Researcher: Our target is bacteriophage lambda head decoration protein D, in a version from Betaproteobacteria, and possibly just one domain of it. The binder is a helical minibinder of 75 residues.

Target: MTTALLNGRWAYRSFHHAPIVIVDGQVAGTPELAQPWSPPGVLDATTDAGGRVTGTLTFGPGIALKVDGHVRAASETAPASIELVGAGLGSVNRIKGYFVPGSDHVVGTILCVANDLLKLPNGTVGPFVLHPQKAA

Starting binder: DEFLRFFARKLYDKFKEFKKENPGEDVIEKFLEYLNPSEEAEEILEKILEVLNGDDPDDEEEVDEKIKEAIEKVQ

Predicted structure:
């Protein structure tokens, strides 16, 4: 059922690296991040009949992002996908991924558009994974 | 929890900057508006910020203890 694809509680994990710096067409370096990986997180999400996703991505007490976006249905050439914005605590992040055929995982990338609180470089990016959690 | 301490330290550093630009008794309320948390997260963050508000020590060990105190309030 397409409209229920990103519903309920999902375990979240991601890893990040700073954007590559290019000068005169050549790679000049990539700064190292002080905290390149997320702690374990939980996405609590609701997807409506039109594919609109709303929810909260939580990493600890008081550490949460508001999530809003869409699930796109599978086609002949691509699996079902998600496109979300996670915002809050001085940050804006773009989350884009695909439901992996034959599994219950979503994989993709999270892109930090801005993070003033943690002072992450704009363009900090890396892979994420989501997998369903059962209700306690 | 290493991440919670990392986050709380970044929150503290930003809060210190924010207090310089927004002096007054309502600084916690204004900072929470900047953070724009959910209602549930707001209550937790307010407790953290109440511990973090006050004298800002220069000694890193005293800062670390202040951060630990704030975290204990919400665990």
């Amino acid at each position: 059922m397409t409209t229920a694809l990103l519903n309920g509680r999902w375990a979240y994990r991601s890893f990040h690296h700073a954007p590559i710096v290019i000068v005169d067409g050549q790679v000049a370096g990539t700064p190292e991040l002080a905290q390149p990986w997320s702690p374990p997180g939980v996405l609590d999400a609701t997807t409506d009949a039109g594919g609109r996703v709303t929810g909260t991505l939580t990493f600890g007490p008081g550490i949460a992002l508001k999530v809003d976006g869409h699930v796109r249905a599978a086609s002949e050439t691509a699996p079902a996908s998600i496109e979300l914005v996670g915002a809050g605590l001085g940050s804006v992040n773009r989350i884009k991924g695909y439901f992996v055929p034959g599994s219950d995982h979503v994989v993709g990338t999270i892109l930090c558009v801005a993070n003033d609180l943690l002072k992450l470089p704009n363009g900090t990016v890396g892979p994420f994974v989501l997998h369903p959690q059962k209700a306690a | 929890d290493e991440f919670l301490r990392f986050f709380a330290r970044k929150l503290y550093d930003k809060f210190k900057e924010f207090k310089k630009e927004n002096p007054g008794e309502d600084v916690i309320e204004k900072f929470l508006e900047y953070l724009n948390p959910s209602e549930e997260a707001e209550e937790i963050l307010e407790k953290i910020l109440e511990v973090l508000n006050g004298d800002d020590p220069d000694d890193e060990e005293e800062v670390d203890e202040k951060i630990k105190e704030a975290i204990e309030k919400v665990q």

Where does it sit?

Modeller: Against strands and loops of the target, including Pro61, Gly62, Ile63, Leu89 and the stretch from Asp116 to Lys119. All structures and binding changes here are computed, not measured. Each candidate is compared with the best design so far.

Researcher: In the binder's first helix, Phe3 lies against target Pro39 and Ile63, and Lys10 against Leu118. Predict the consequence of F3W+K10R for target engagement.

Modeller: Probably weaker engagement, so the starting design stays. The candidate cannot be placed reliably. Tryptophan may be too bulky there, but either swap could be responsible.

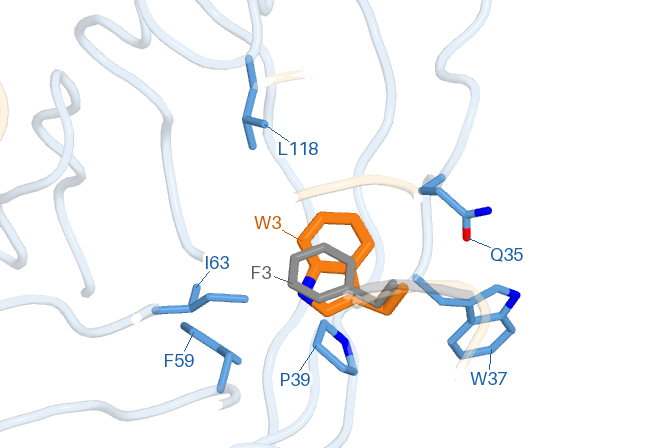
F3W near target Pro39, Phe59 and Ile63, with the old side chain gray, the new one orange and target residues blue. Dashes in these pictures mark polar contacts in a single prediction; some don't hold up in repeat predictions, and the text doesn't count them.

Researcher: Binder Leu45, in helix three, rests on target Gly62. Explain what L45I does to binding.

Modeller: It severely impairs predicted binding and is dropped. No trustworthy pose emerges. Isoleucine branches right beside the backbone, which may fit poorly in this helix.

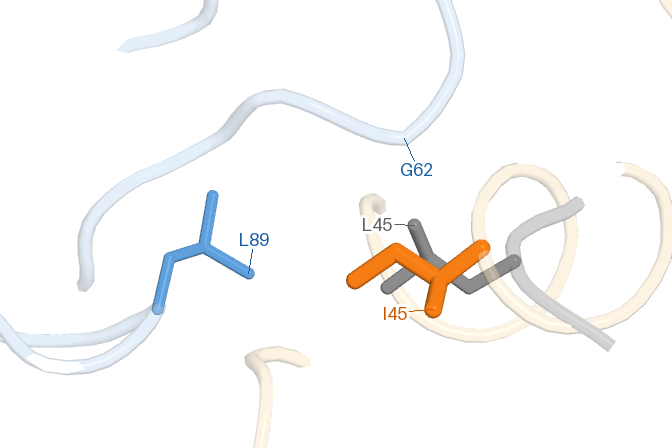
L45I, laid onto the earlier pose, near target Gly62 and Leu89.

Researcher: Binder Leu35, in helix two, nestles against target Leu89, and their backbones share a hydrogen bond. Does L35T damage the interface?

Modeller: Yes, binding likely suffers badly, and leucine stays. The pose becomes uncertain. Threonine is shorter, more polar and branched near the backbone, so it probably cannot reproduce leucine's fit.

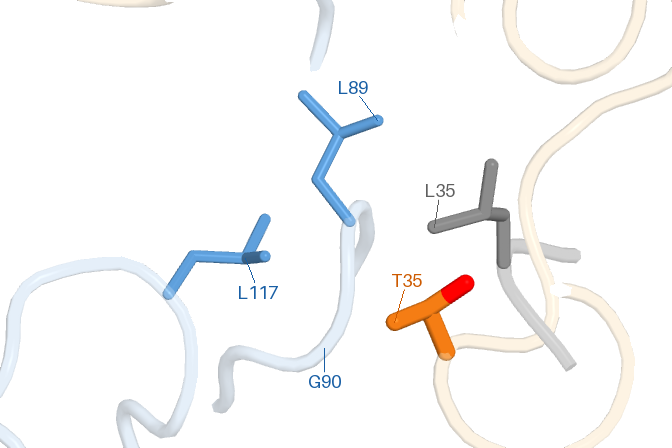
L35T near target Leu89, Gly90 and Leu117.

Researcher: Binder Ile48, in helix three, has no steady target contact. Is I48Y a help, a hindrance, or neither?

Modeller: A predicted help, and it carries forward. Tyr48 hydrogen-bonds to the backbone of target Pro61, though binder Leu11 loses touch with Leu117. Tyrosine's reach and hydroxyl plausibly supply a bond that isoleucine cannot make.

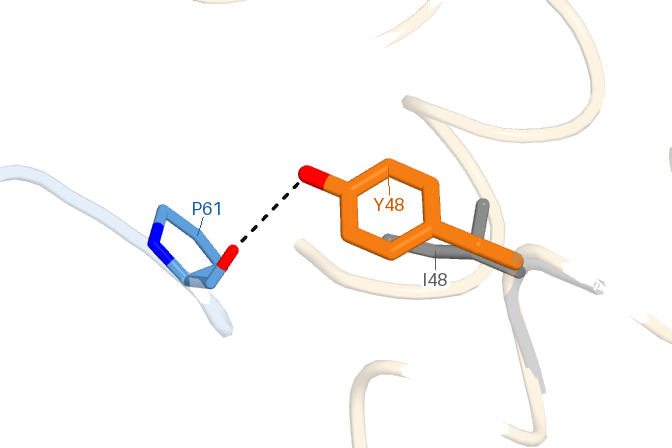
I48Y beside target Pro61.

Researcher: Ser38, in a binder loop, only grazes target Lys66. Which way does S38V shift affinity?

Modeller: Upward; affinity likely rises, and Val38 joins Tyr48 in the best design so far. It packs against target Thr56, Ala64, Leu65 and Lys66, while binder Leu11 regains Leu117. A compact nonpolar side chain seems to cover strand surface that serine leaves open.

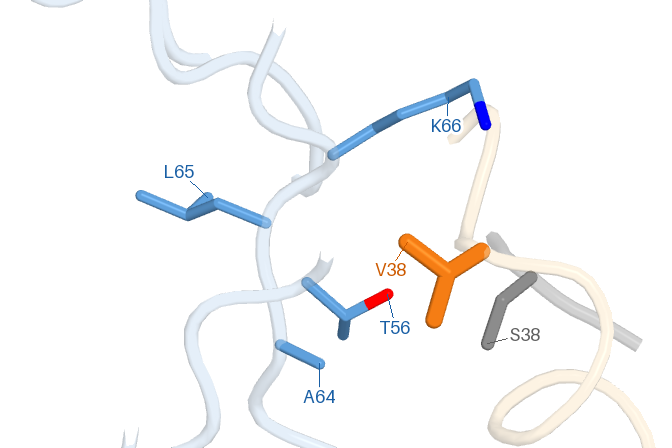
S38V with target Thr56, Ala64, Leu65 and Lys66.

Researcher: Binder Asp13, in helix one, makes no lasting target contact. Does the D13A variant bind less well?

Modeller: No, about as well in the predictions, and it isn't adopted. Alanine also stays clear of the target. Binder Lys14 comes near the like-charged target Lys119, with no evident net cost.

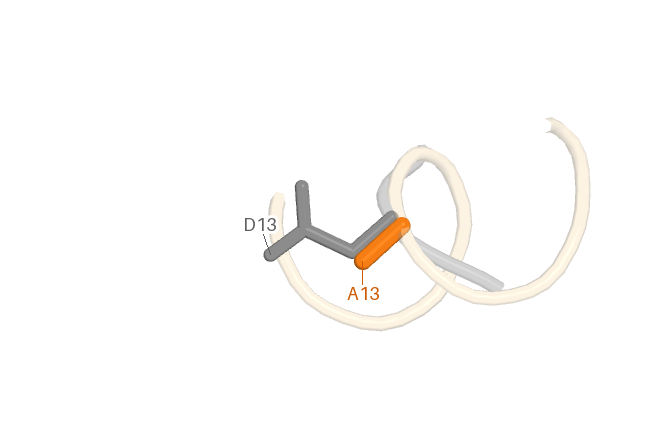
D13A, with no target residue close enough to draw.

Researcher: Binder Phe6, in helix one, currently leans on target Ala34, Gln35 and Leu118. What should F6N do to engagement?

Modeller: Probably weaken it, so phenylalanine remains. Asn6 holds none of those contacts. A small polar amide presumably cannot replace the ring's broad nonpolar face.

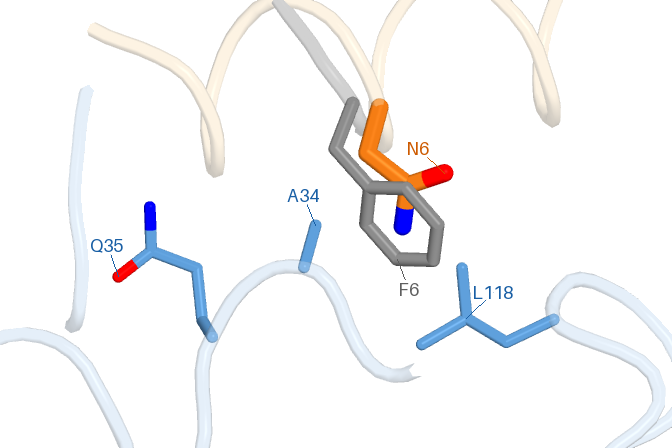
F6N near target Ala34, Gln35 and Leu118.

Researcher: Binder Phe7, in helix one, spans target Ile63, Leu89 and Leu117, while Val74, in helix four, touches Pro61. Explain the effect of F7H+V74A.

Modeller: It greatly impairs modelled binding and is discarded. His7 keeps only Ile63, and Ala74 loses Pro61. Binder Phe6 also leaves Leu118, and Tyr48's hydrogen bond disappears. Thinner hydrophobic packing is a likely cause, though the blame can't be divided between the swaps.

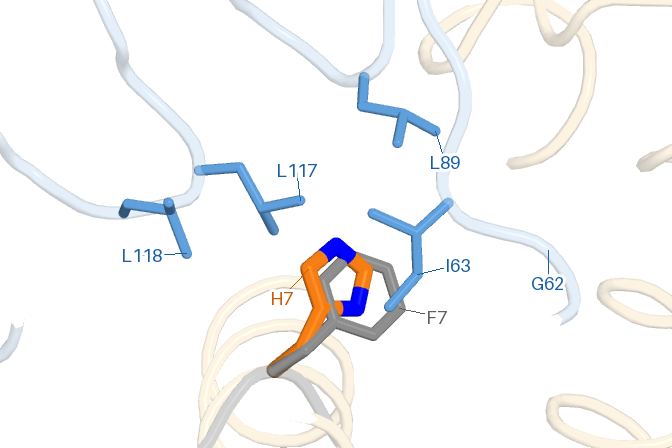
F7H near target Ile63, Leu89 and Leu117.

Researcher: In the binder's first helix, Glu2 brushes target Gln35, and Ala8 has no steady partner on the target. Does E2S+A8L harm the interface?

Modeller: No, it likely benefits binding, and both swaps are kept. Neither new residue holds a target contact, and binder Phe6 slips away from Leu118, so contacts don't explain the gain. Either swap might help the binder's own fold.

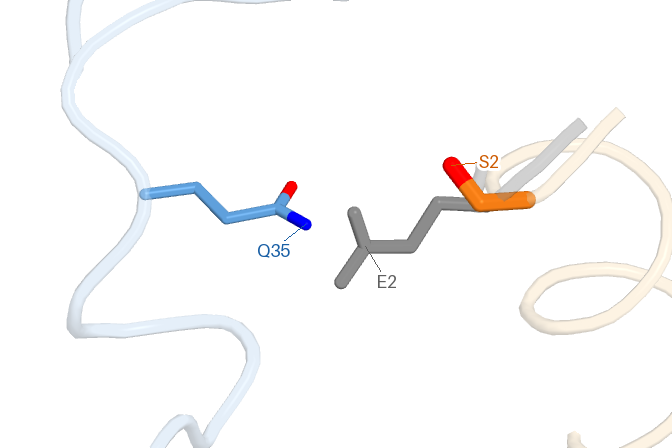
E2S near target Gln35.

Researcher: Binder Glu33, in helix two, has no stable contact with the target. What's your verdict on E33D?

Modeller: Predicted binding is about the same, so glutamate stays. Aspartate makes no contact either, and shortening a side chain there while keeping its charge probably alters little.

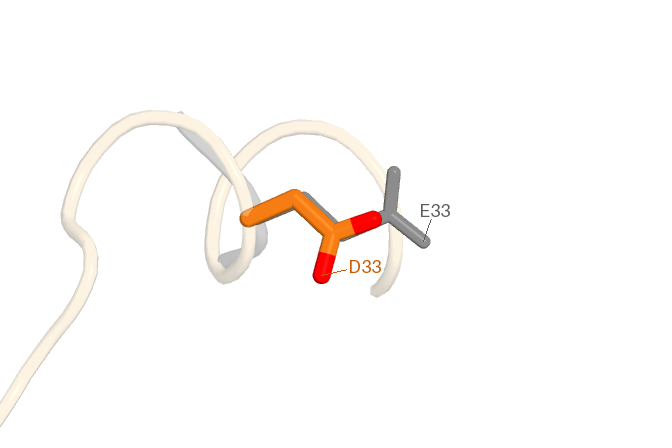
E33D, with no target residue within drawing range.

Researcher: Back to binder Leu45, on target Gly62. Predict the direction in which L45M shifts affinity.

Modeller: Neither direction; affinity is likely unchanged, and leucine is retained. Met45 skims Gly62 and Leu89, and binder Leu4 picks up Ile63. Like leucine and unlike isoleucine, methionine has no branch next to the backbone, which may be why it is tolerated.

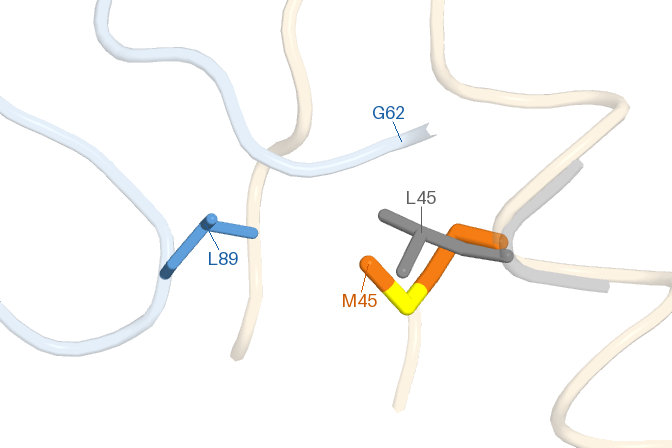
L45M near target Gly62 and Leu89.

Researcher: In helix one, binder Leu4 sits on target Pro61, and Phe6 now only just reaches Leu118. Does L4Y+F6H bind less well?

Modeller: Yes, far less well by prediction, so both are left behind. Tyr4 packs on Pro61 and Ile63 and hydrogen-bonds to Pro61's backbone, while His6 has no steady contact. A polar residue at position 6 may again be costly, or tyrosine may crowd the site. An added hydrogen bond guarantees nothing.

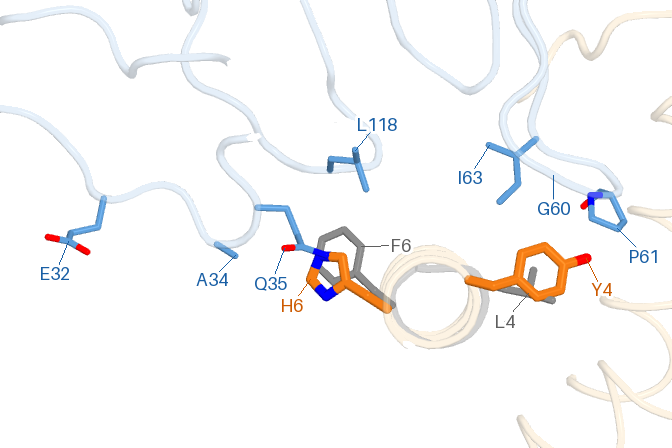
L4Y+F6H near target Gln35, Pro61, Ile63 and Leu118.

Researcher: Binder Ala41, in helix three, lies against target Gly62. What consequence do you expect from A41G?

Modeller: Probably no change in engagement, and alanine stays. Gly41 hardly meets Gly62, while binder Phe6 settles back onto Leu118. The methyl group may contribute little, or the regained contact may offset its loss.

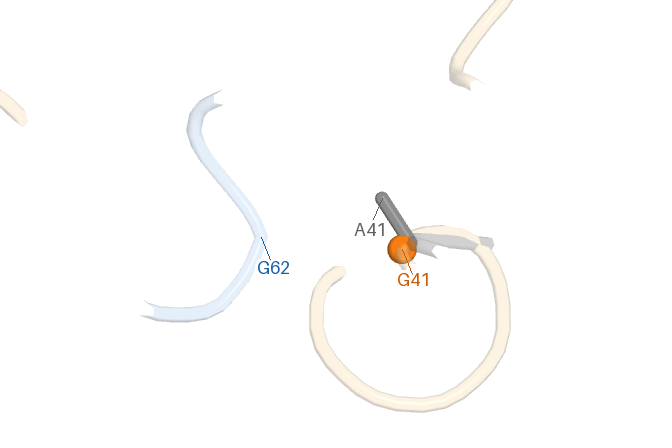
A41G beside target Gly62.

Researcher: Binder Leu11, in helix one, presses on target Leu117. Explain what L11I does.

Modeller: It sharply impairs predicted binding and isn't kept. Ile11 still touches Leu117, and binder Leu4 and Phe7 even gain Ile63 and Leu118, respectively. The contacts don't account for the drop; isoleucine's branching may strain the helix or its packing.

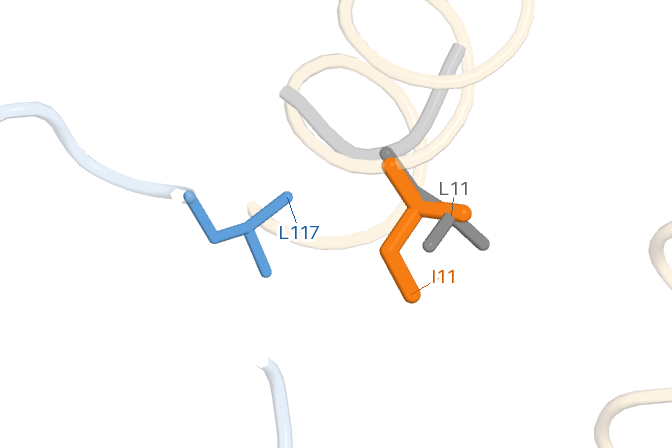
L11I beside target Leu117.

Researcher: Binder Leu35 still has its packing and backbone bond with target Leu89. Can you tell me whether L35I damages the interface?

Modeller: Yes, binding likely suffers heavily, so leucine remains. Ile35 keeps both interactions and adds a backbone bond to target Gly90, but binder Ile44 loses Gly62 and Tyr48 loses its bond to Pro61. Isoleucine shares threonine's early branch, and that shape may shift the binder enough to loosen helix three's hold.

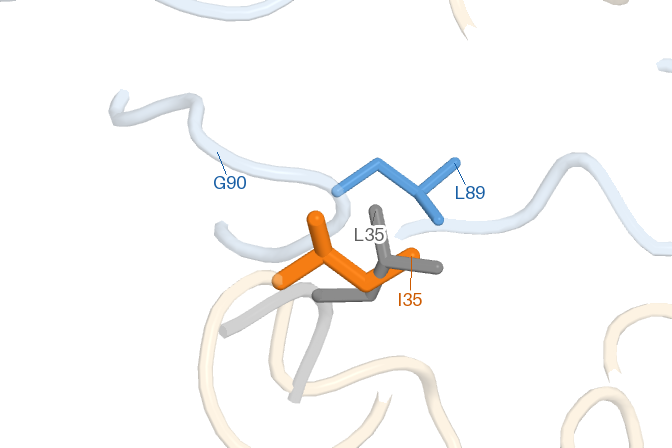
L35I with target Leu89 and Gly90.

Researcher: Binder Glu17, in helix one, forms a salt bridge with target Lys119. Help, hindrance or neither for E17R?

Modeller: A major predicted hindrance, and it is set aside. There is no dependable pose. Reversing the charge probably turns attraction to Lys119 into repulsion.

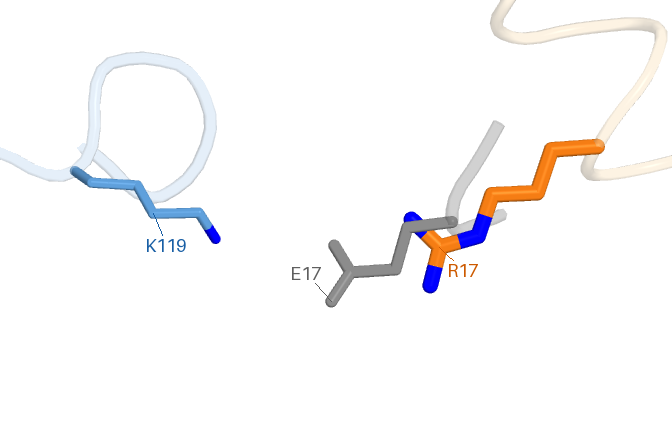
E17R, laid onto the earlier pose, near target Lys119.

Researcher: Binder Leu35 contacts target Leu89, and Ile44, in helix three, covers Pro61 and Gly62. Where does L35I+I44N move affinity?

Modeller: Downward; affinity likely drops steeply, and neither swap is kept. Ile35 only grazes Leu89 and Gly90, and Asn44 retains just Pro61. Binder Tyr34 loses its hydrogen bond to Asp116, and Val38 loses Thr56. Since L35I alone is already very costly, Asn44's share is unclear.

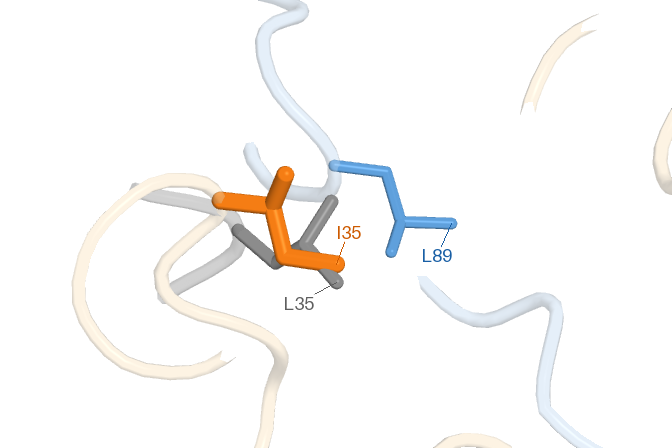
L35I beside target Leu89.

Researcher: Binder Phe7 touches target Ile63, Leu89 and Leu117, and Ala41 touches Gly62. Does F7V+A41H bind less well?

Modeller: Yes, it is expected to, and it isn't adopted. Val7 reaches only Ile63. His41 packs on Gly62 and Ala64 and hydrogen-bonds to Gly62's backbone. Binder Leu4 gains Ile63 as Phe3 loses it, and Lys10 gains Leu117. Losing Phe7's span may outweigh these additions, but neither swap is tested alone.

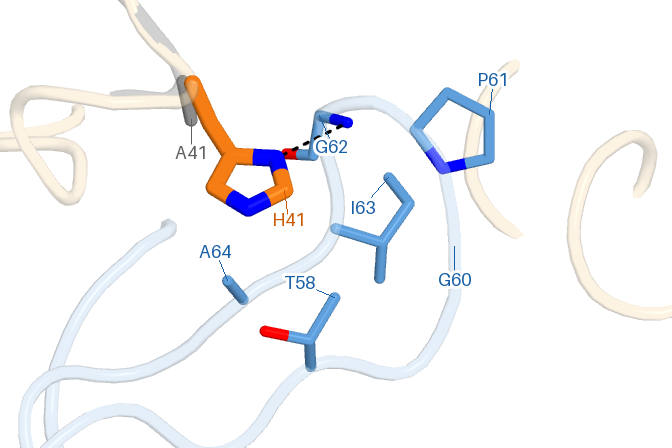
A41H near target Pro61, Gly62 and Ala64.

Researcher: Which design comes out best overall?

Modeller: The one carrying E2S+A8L+S38V+I48Y. Its predicted binding is far better than the starting design's, and its interface is modelled with confidence.

Final binder: DSFLRFFLRKLYDKFKEFKKENPGEDVIEKFLEYLNPVEEAEEILEKYLEVLNGDDPDDEEEVDEKIKEAIEKVQ

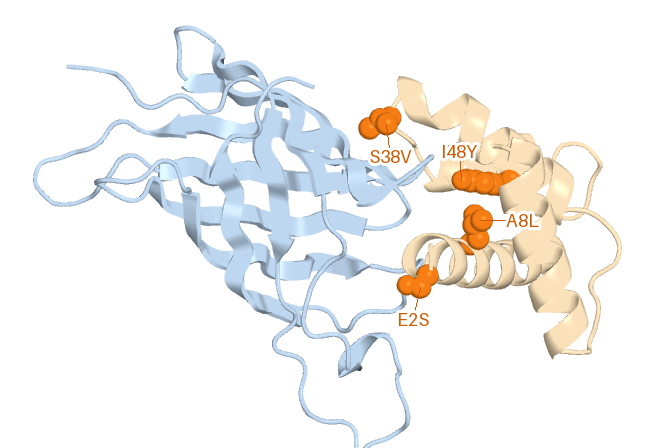
The final complex, with the target pale blue, the binder pale orange and side chains differing from the start as orange spheres.

Researcher: So what does this target want from a binder?

Modeller: The predictions favor a broad nonpolar face with particular shapes. Binder Phe3, Leu4, Phe7 and Leu11 cover target Pro39, Pro61, Ile63, Leu89 and Leu117, and Leu35 meets Leu89 through both side chain and backbone. Phenylalanine is preferred at position 6, and apparently at 7, though that evidence comes from paired swaps. Compact Val38 suits the strands around target Ala64. Against Pro61 and Gly62, the binder uses Ile44, alanine or glycine at 41, and leucine or methionine at 45.

Polar partners complete the interface: binder Tyr48 for the backbone of target Pro61, Lys14 and Tyr34 for Asp116, and acidic Glu17 for Lys119. Ser2 and Leu8 are favored as a pair, for unclear reasons, while positions 13 and 33 tolerate the swaps tried.

The predictions argue against a positive charge at 17, small polar replacements for the contacting phenylalanines, and side chains that branch next to the backbone at 11, 35 or 45, where even leucine to isoleucine is costly.